The surface this binder covers is largely helical, a mix of nonpolar and charged side chains on a Desulfosporosinus protein of the HAD-superhydrolase, subIA, variant 3 family. The design is a 64-residue minibinder. Structures and outcomes alike are computed rather than measured, with each effect judged by comparing predicted interfaces.

Target sequence: MIRAAIFDLDELIIDLEKIHKAAERQICSDYGHSFDSLSEGLRFKSSGLRENDILERIKQELELPAPLSEMILRKQALFADMMIDEILQPMPGVFETINSLQAHGFGLALTSSGSRPRVEMVLERLGLLDSFDITVCGEDVRHGKPNPEPYRLTAERLKISPLEGVVFEDADVGVQSAKAAGLWCIGVPNTAAATRQTLYDADLVLPDLTHFTLDLLERFR

Starting binder: MSEKEKERERLSKELKKEIFKAAERGDHEIGQELLQARIDVYLADEKTLDKALEVAKRVLKKAQ

Computed backbone of the complex, before any changes:
């Protein structure tokens, strides 16, 4: 019986892909390179990976002499600046889904590859800072998605067995991570994203969260 | 725009400039302090704005 719901953040609760890519483009430009010179993996297939792992790969591919810590600080500042000017909207059905789960006594958790300060800033802007019992961020794990560690740690902190939890994910690496952790997974594609995701290993795929109802959780027995 | 909102915007821009300077010289510790101060100025409400502006000015002086 499902007792807890675990949410990804980026491109599941809120679409931040454009802002992340804009910041990455600016990083490349600041160091005298074009984002378009990066590998296909970095340009199109980095969804769900940890921000600092992405920056380290950019540094490696472009052979940048700058320390990773400098690049991290620049990315954090650029992202914060871009967020100041944005009107943030949750993905469709997110608030209704969270509210319905809370009203029915489900444990709620967030599992994000993002840094804790960024995750908290985004959640505060959305009015969701206090909505999750457990939050696991990129710094909390040794290995990021698709490794099972982020979702395994989340289930551990929720004090559930994996079969009592359902993950909401939009990215293939996130689905892989959740399934490797033994959890149920509902895939929710971000059809506006440039990055193609198959969600092949998800147990159920919804077009967006306006299609979610609690009755769907009875399918995971 | 109120005088406090004008000061919020001014300090936010100055904080951004100093964050990039700190990053370039490898001063990671002051760079993180400046970043946190800028985030606090951005997120401040009417109850917390005066404190956030005061902290931002102090961190800027430390960085300069």
């Amino acid at each position: 019986m499902i007792r807890a719901a675990i949410f990804d953040l980026d491109e599941l609760i809120i679409d931040l892909e454009k802002i992340h890519k804009a910041a990455e483009r600016q990083i490349c430009s600041d160091y005298g390179h074009s984002f378009d010179s990066l590998s296909e993996g970095l340009r199109f297939k980095s969804s769900g990976l940890r921000e600092n792992d992405i920056l380290e790969r950019i540094k490696q591919e472009l052979e940048l002499p700058a320390p990773l810590s400098e690049m991290i600080l620049r990315k954090q500042a650029l992202f914060a600046d871009m967020m100041i000017d944005e009107i943030l909207q949750p993905m469709p059905g997110v608030f209704e889904t969270i509210n319905s789960l809370q009203a029915h006594g489900f444990g709620l958790a967030l599992t994000s590859s993002g840094s804790r300060p960024r995750v908290e800033m985004v959640l505060e802007r959305l009015g969701l800072l206090d909505s999750f019992d457990i939050t696991v961020c990129g710094e909390d794990v040794r290995h990021g998605k698709p490794n099972p560690e982020p979702y395994r740690l989340t289930a551990e902190r929720l004090k559930i067995s994996p079969l009592e939890g359902v993950v909401f994910e939009d990215a293939d690496v996130g689905v892989q991570s959740a399934k490797a952790a033994g959890l149920w997974c509902i895939g929710v594609p971000n059809t506006a994203a440039a990055t193609r995701q198959t969600l092949y290993d998800a147990d159920l795929v919804l077009p967006d969260l306006t299609h979610f109802t609690l009755d769907l959780l009875e399918r995971f027995r | 725009m109120s005088e406090k909102e004008k000061e919020r915007e001014r300090l936010s821009k100055e904080l951004k400039k100093e964050i990039f300077k700190a990053a370039e010289r490898g001063d990671h510790e002051i760079g993180q302090e400046l970043l946190q101060a800028r985030i606090d100025v951005y997120l401040a409400d009417e109850k917390t704005l005066d404190k956030a502006l005061e902290v931002a000015k102090r961190v800027l002086k430390k960085a300069q």

Each variant is made from the parent, the best design so far, and compared with it. All mutations are in the binder.

Q: What do K16→Y in helix 1, and H28→T and G31→M in helix 2, do together?

A: They give a predicted loss, so the starting design stays. Neither binder can be placed reliably on the target, leaving no contacts to explain the difference.

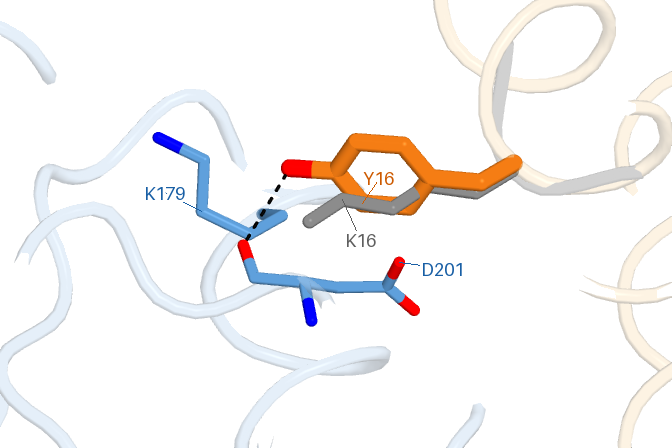
K16→Y near target K179 and D201, with the old binder overlaid on the new pose, the old side chain gray, the new one orange and target residues blue. Throughout, dashed lines are the polar contacts of just the one model drawn; only those that persist from model to model count as bonds in the text.

Q: How does H28→I fare alone?

A: It brings a large predicted gain and becomes the parent. The binder now has a defined placement, with its I28 against target S69. Replacing a polar ring with a branched hydrocarbon may help seat this end of helix 2.

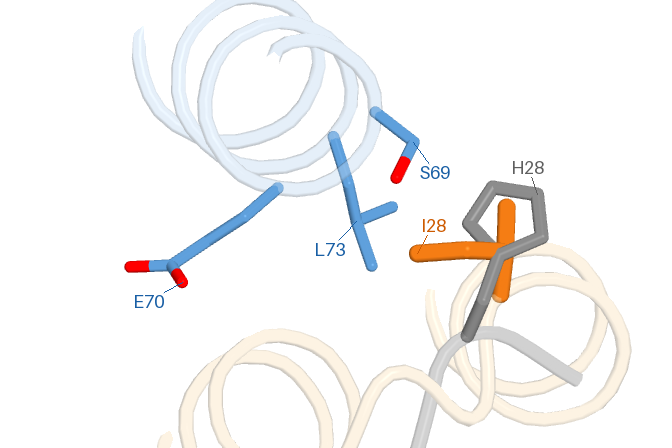
H28→I beside target S69, E70 and L73.

Q: What follows from E9→K in helix 1, with Q32→Y and Y42→V in helix 2?

A: The calculation favors the set, and all three carry forward. Binder Q32 hydrogen-bonds to target Q76, whereas tyrosine lies across target L73, Q76 and P117. Binder position 42 touches target I84 either way, and position 9 has no consistent partner. The ring's broader coverage is a plausible cause, though it is not tested alone.

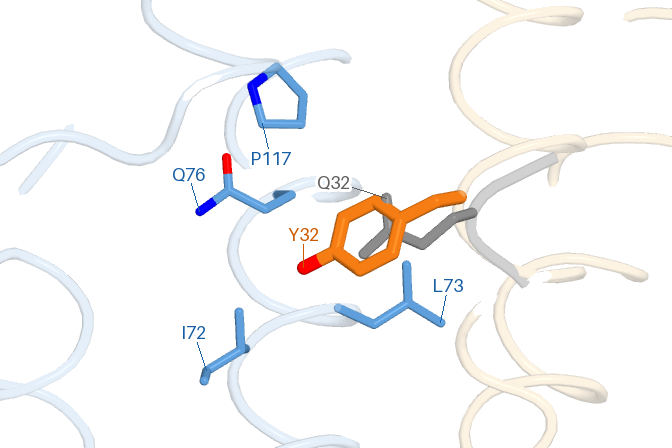
Q32→Y among target I72, L73, Q76 and P117.

Q: What is the effect of F20→L in helix 1?

A: It is disfavored, and the parent stands. Phenylalanine rests on target R74 and A77, while leucine only grazes R74. Binder L35 also loses target A77. The smaller side chain seems to leave this patch underfilled in this parent.

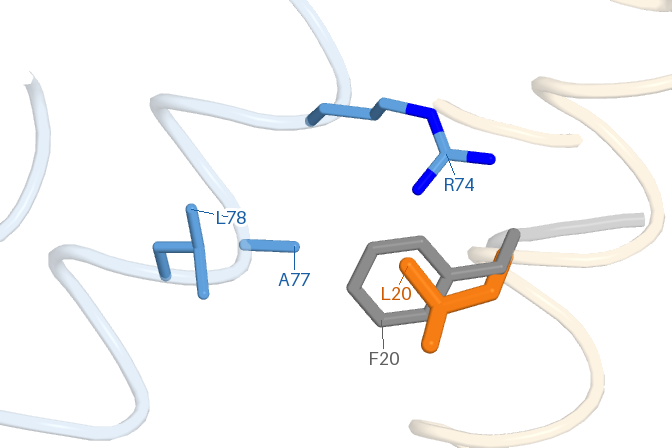
F20→L facing target R74, A77 and L78.

Q: How does the design respond to K16→L?

A: The predicted loss is large, so lysine stays. Binder K16 forms a salt bridge with target D81, but leucine only brushes target A77 and D81. Here the variant apparently gives up a charge pair and gets little packing in return.

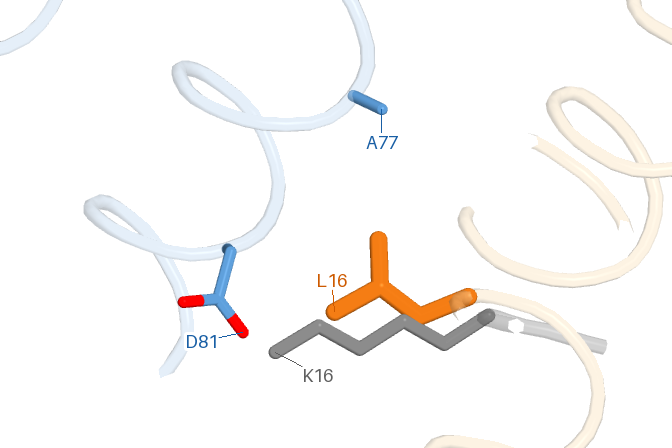
K16→L opposite target A77 and D81.

Q: What if K16→L comes with V42→P and L43→E in helix 2?

A: The calculation strongly disfavors this variant, and it is dropped. In the parent, K16 pairs with target D81, V42 touches target I84, and L43 touches target R125. The variant has no reliable placement. Proline tends to disrupt helices and may compound the loss of the salt bridge, but the effects cannot be separated.

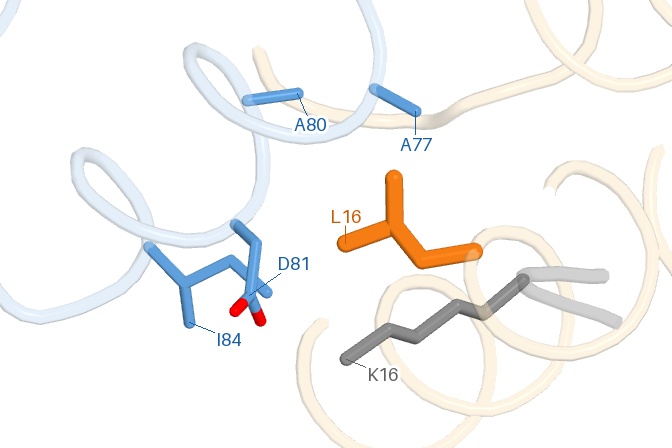
K16→L with target A77, A80, D81 and I84.

Q: What if K16→L comes instead with Y32→Q and R38→E in helix 2?

A: A large predicted loss leaves the parent in place. The mutations remove the salt bridges that binder K16 and R38 make to target D81, along with the ring covering target L73, Q76 and P117. The binder's position becomes uncertain. Glutamate at binder position 38 might also repel the target's aspartate.

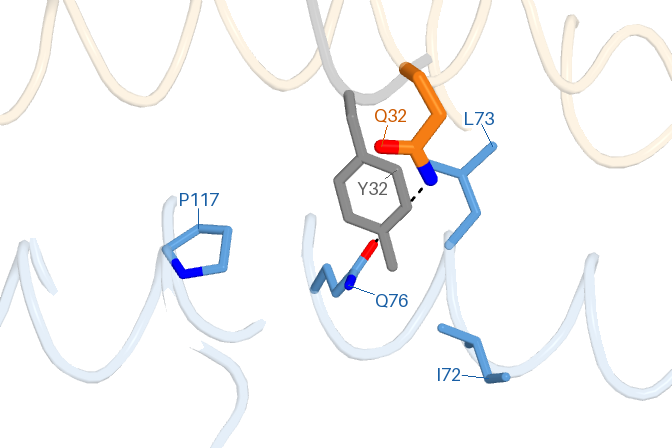
Y32→Q near target I72, L73, Q76 and P117.

Q: How do F20→Y, I28→T and L43→E compare with the parent?

A: They are disfavored and not kept. Binder position 20 still meets target R74 and A77, and position 28 still meets target S69. Binder E43 retains contact with target R125 and even adds a salt bridge. The contacts do not explain the loss, though partly burying more polar groups could carry a cost.

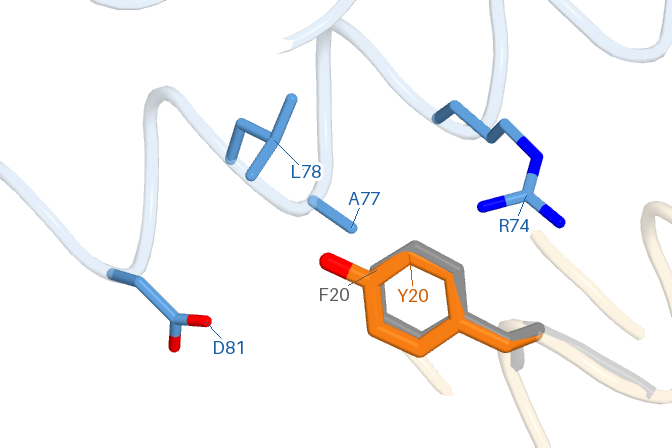
F20→Y alongside target R74, A77, L78 and D81.

Q: What comes of E24→N in helix 1, together with I28→L and L43→I?

A: The result is a predicted loss, and the parent is retained. At binder position 24, a salt bridge to target R74 becomes a hydrogen bond. Binder L28 keeps target S69, binder I43 reaches target E124 as well as R125, and binder L35 picks up target L73. The lost charge pair or the altered shape at position 28 may outweigh the added packing.

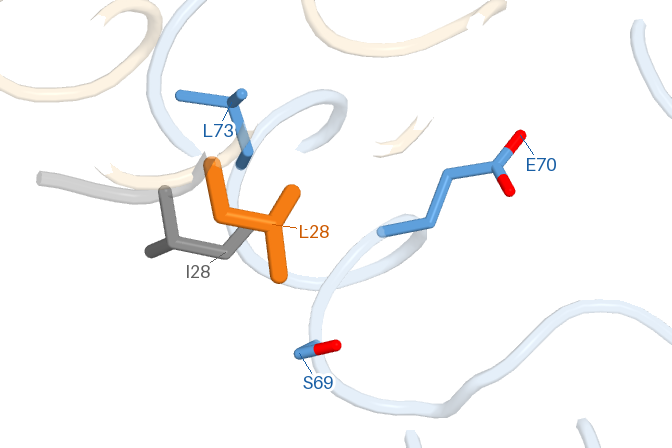
I28→L next to target S69, E70 and L73.

Q: What happens with R38→L and L43→W?

A: The pair yields a predicted gain and carries forward. Binder position 38 trades its salt bridge with target D81 for packing on target A77 and A80, whose small nonpolar side chains suit leucine. Tryptophan keeps target R125 and extends to M83 and M121.

Elsewhere, binder R8 settles against target I84 and hydrogen-bonds to its backbone, while binder I39 leaves target A80 and binder E5 nears the like-charged target D85. Added nonpolar contact probably outweighs these costs, although neither mutation can be credited alone.

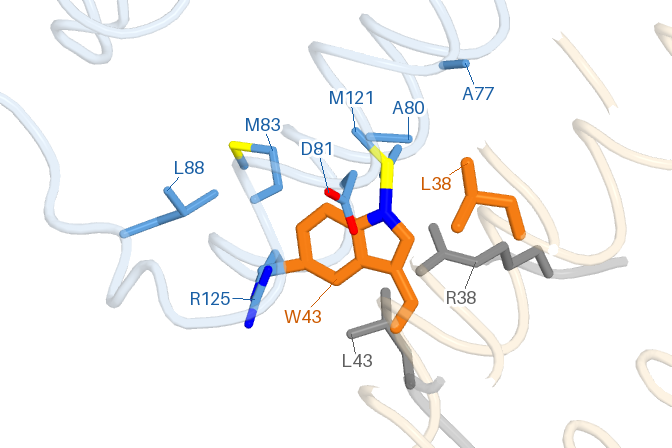
L43→W and R38→L with target A77, A80, D81, M83, L88, M121 and R125.

Q: Where does R8→D in helix 1, with L35→A and L38→F in helix 2, lead?

A: It leads to a large predicted loss, and none of the three is kept. In the parent, R8 holds target I84, L35 rests on target Q76, and L38 covers target A77 and A80. The variant cannot be positioned with confidence. Shrinking one leucine and enlarging the other may spoil the fit, while aspartate lacks arginine's reach and hydrogen-bond donors.

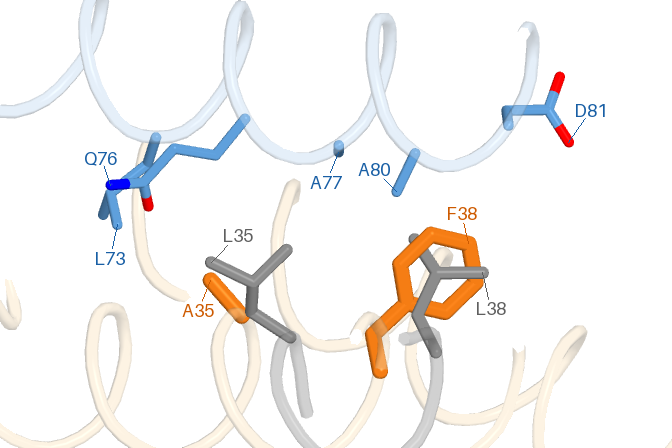
L38→F and L35→A near target L73, Q76, A77, A80 and D81.

Q: How does K16→L fare in the current parent?

A: This time the calculation favors it, and it is adopted. The salt bridge to target D81 goes, but leucine now packs against target A77, L78 and D81. This parent differs from the one in the earlier single test only by R38→L and L43→W. Those mutations presumably seat the binder so that its L16 can join a nonpolar patch. The same mutation can have opposite effects in different backgrounds.

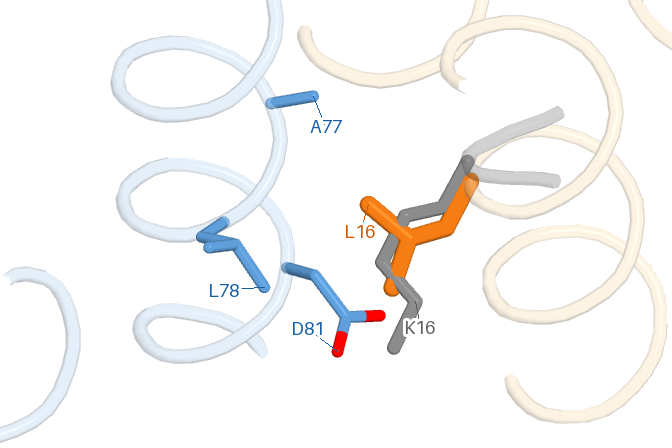
K16→L facing target A77, L78 and D81.

Q: What results from F20→L, with V41→L and W43→I in helix 2?

A: A predicted gain makes this variant the parent. Binder L20 keeps target R74 but gives up L78. Binder L41 skims target I84, where valine has no steady partner. Binder I43 keeps target M121 and exchanges M83, L88 and R125 for E124.

Binder K9, S12 and V42 gain packing on target D85, I84 and M121, respectively, and binder E5 moves away from target D85. Binder S12 loses its hydrogen bond to target D81, and binder E24 its salt bridge to target R74. The gain may reflect this overall resettling, so it does not show that F20→L helps by itself.

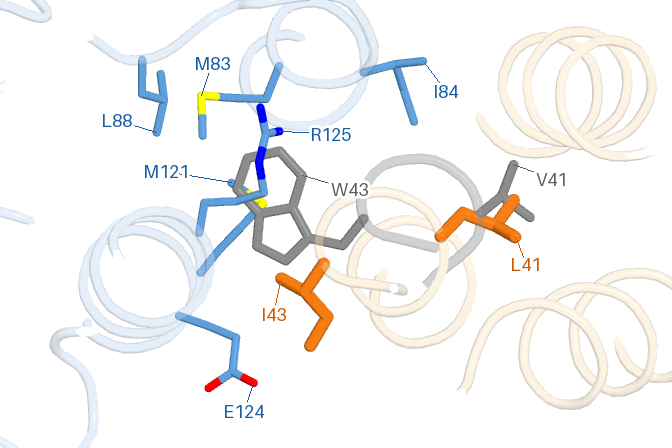
W43→I and V41→L among target M83, I84, L88, M121, E124 and R125.

Q: What do S12→N in helix 1 and L38→F do together?

A: They are strongly disfavored and discarded. Asparagine loses serine's contact with target I84, and phenylalanine keeps target A80 but loses A77. Binder K9 gives up its packing and salt bridge with target D85, and binder L16 leaves target L78. Either larger side chain could be wedging the surfaces apart.

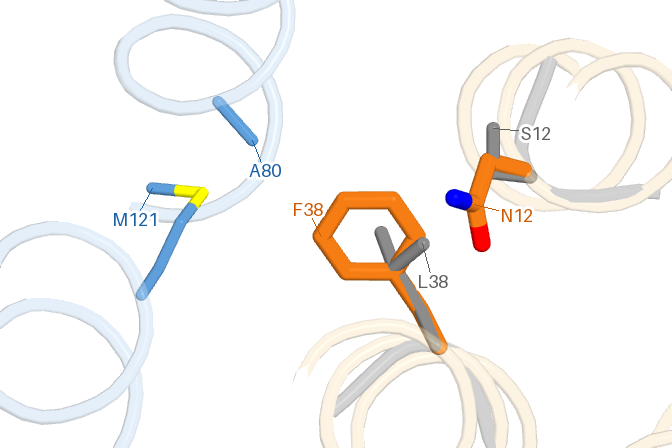
L38→F and S12→N with target A80 and M121, the old binder overlaid on the new pose.

Q: What does G31→M do alone?

A: It produces a large predicted loss, so glycine stays. Methionine packs against target L73, which glycine scarcely reaches, but binder I19 and A23 both lose that leucine, and binder Y32 loses its hydrogen bond to target Q76. Binder A23 picks up target E70, and binder S12 hydrogen-bonds to target D81. Glycine probably leaves room for its neighbors to close around target L73.

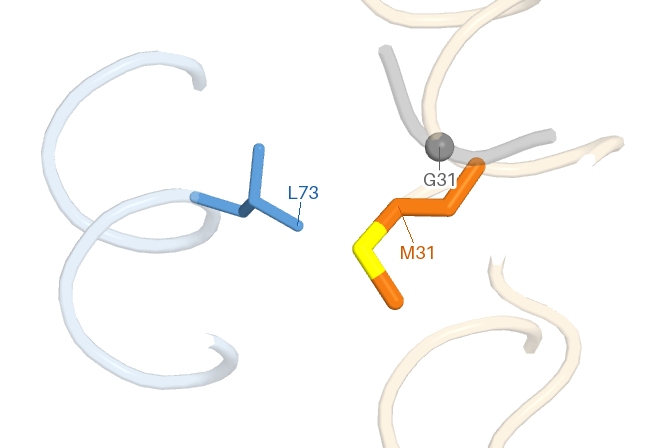
G31→M beside target L73.

The best design overall, a large predicted gain over the start with a confidently modelled interface, is: MSEKEKERKRLSKELLKEILKAAERGDIEIGYELLQALIDLVIADEKTLDKALEVAKRVLKKAQ

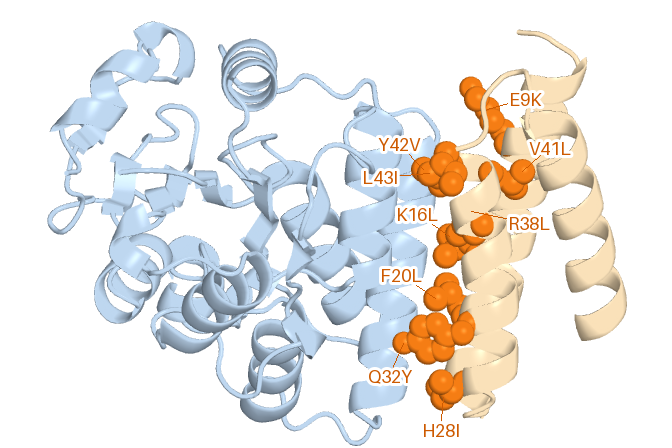
The final complex, with the target pale blue, the binder pale orange and side chains that differ from the start as orange spheres.

The predictions favor a binder that lays nonpolar side chains along the target helix running from S69 to I84. Binder I28 meets target S69, and isoleucine there is the clearest single gain. Binder I19, A23, Y32 and L35 surround target L73, with the tyrosine also hydrogen-bonding to target Q76. Leucines at binder positions 16 and 38 cover target A77, L78 and A80, although L16 is favored only after the changes at 38 and 43. Binder L20 rests on target R74, and the branched binder residues I39, V42 and I43 reach target M121. Binder lysines 9 and 13 complement target D85 and D81.

The calculation favors keeping binder G31 small. It also disfavors combinations that enlarge binder positions 12 and 38, put proline at 42, put acids at 8 or 38, or make 20, 28 and 43 more polar. A close fit across the whole face appears to count for more than any one added contact or salt bridge.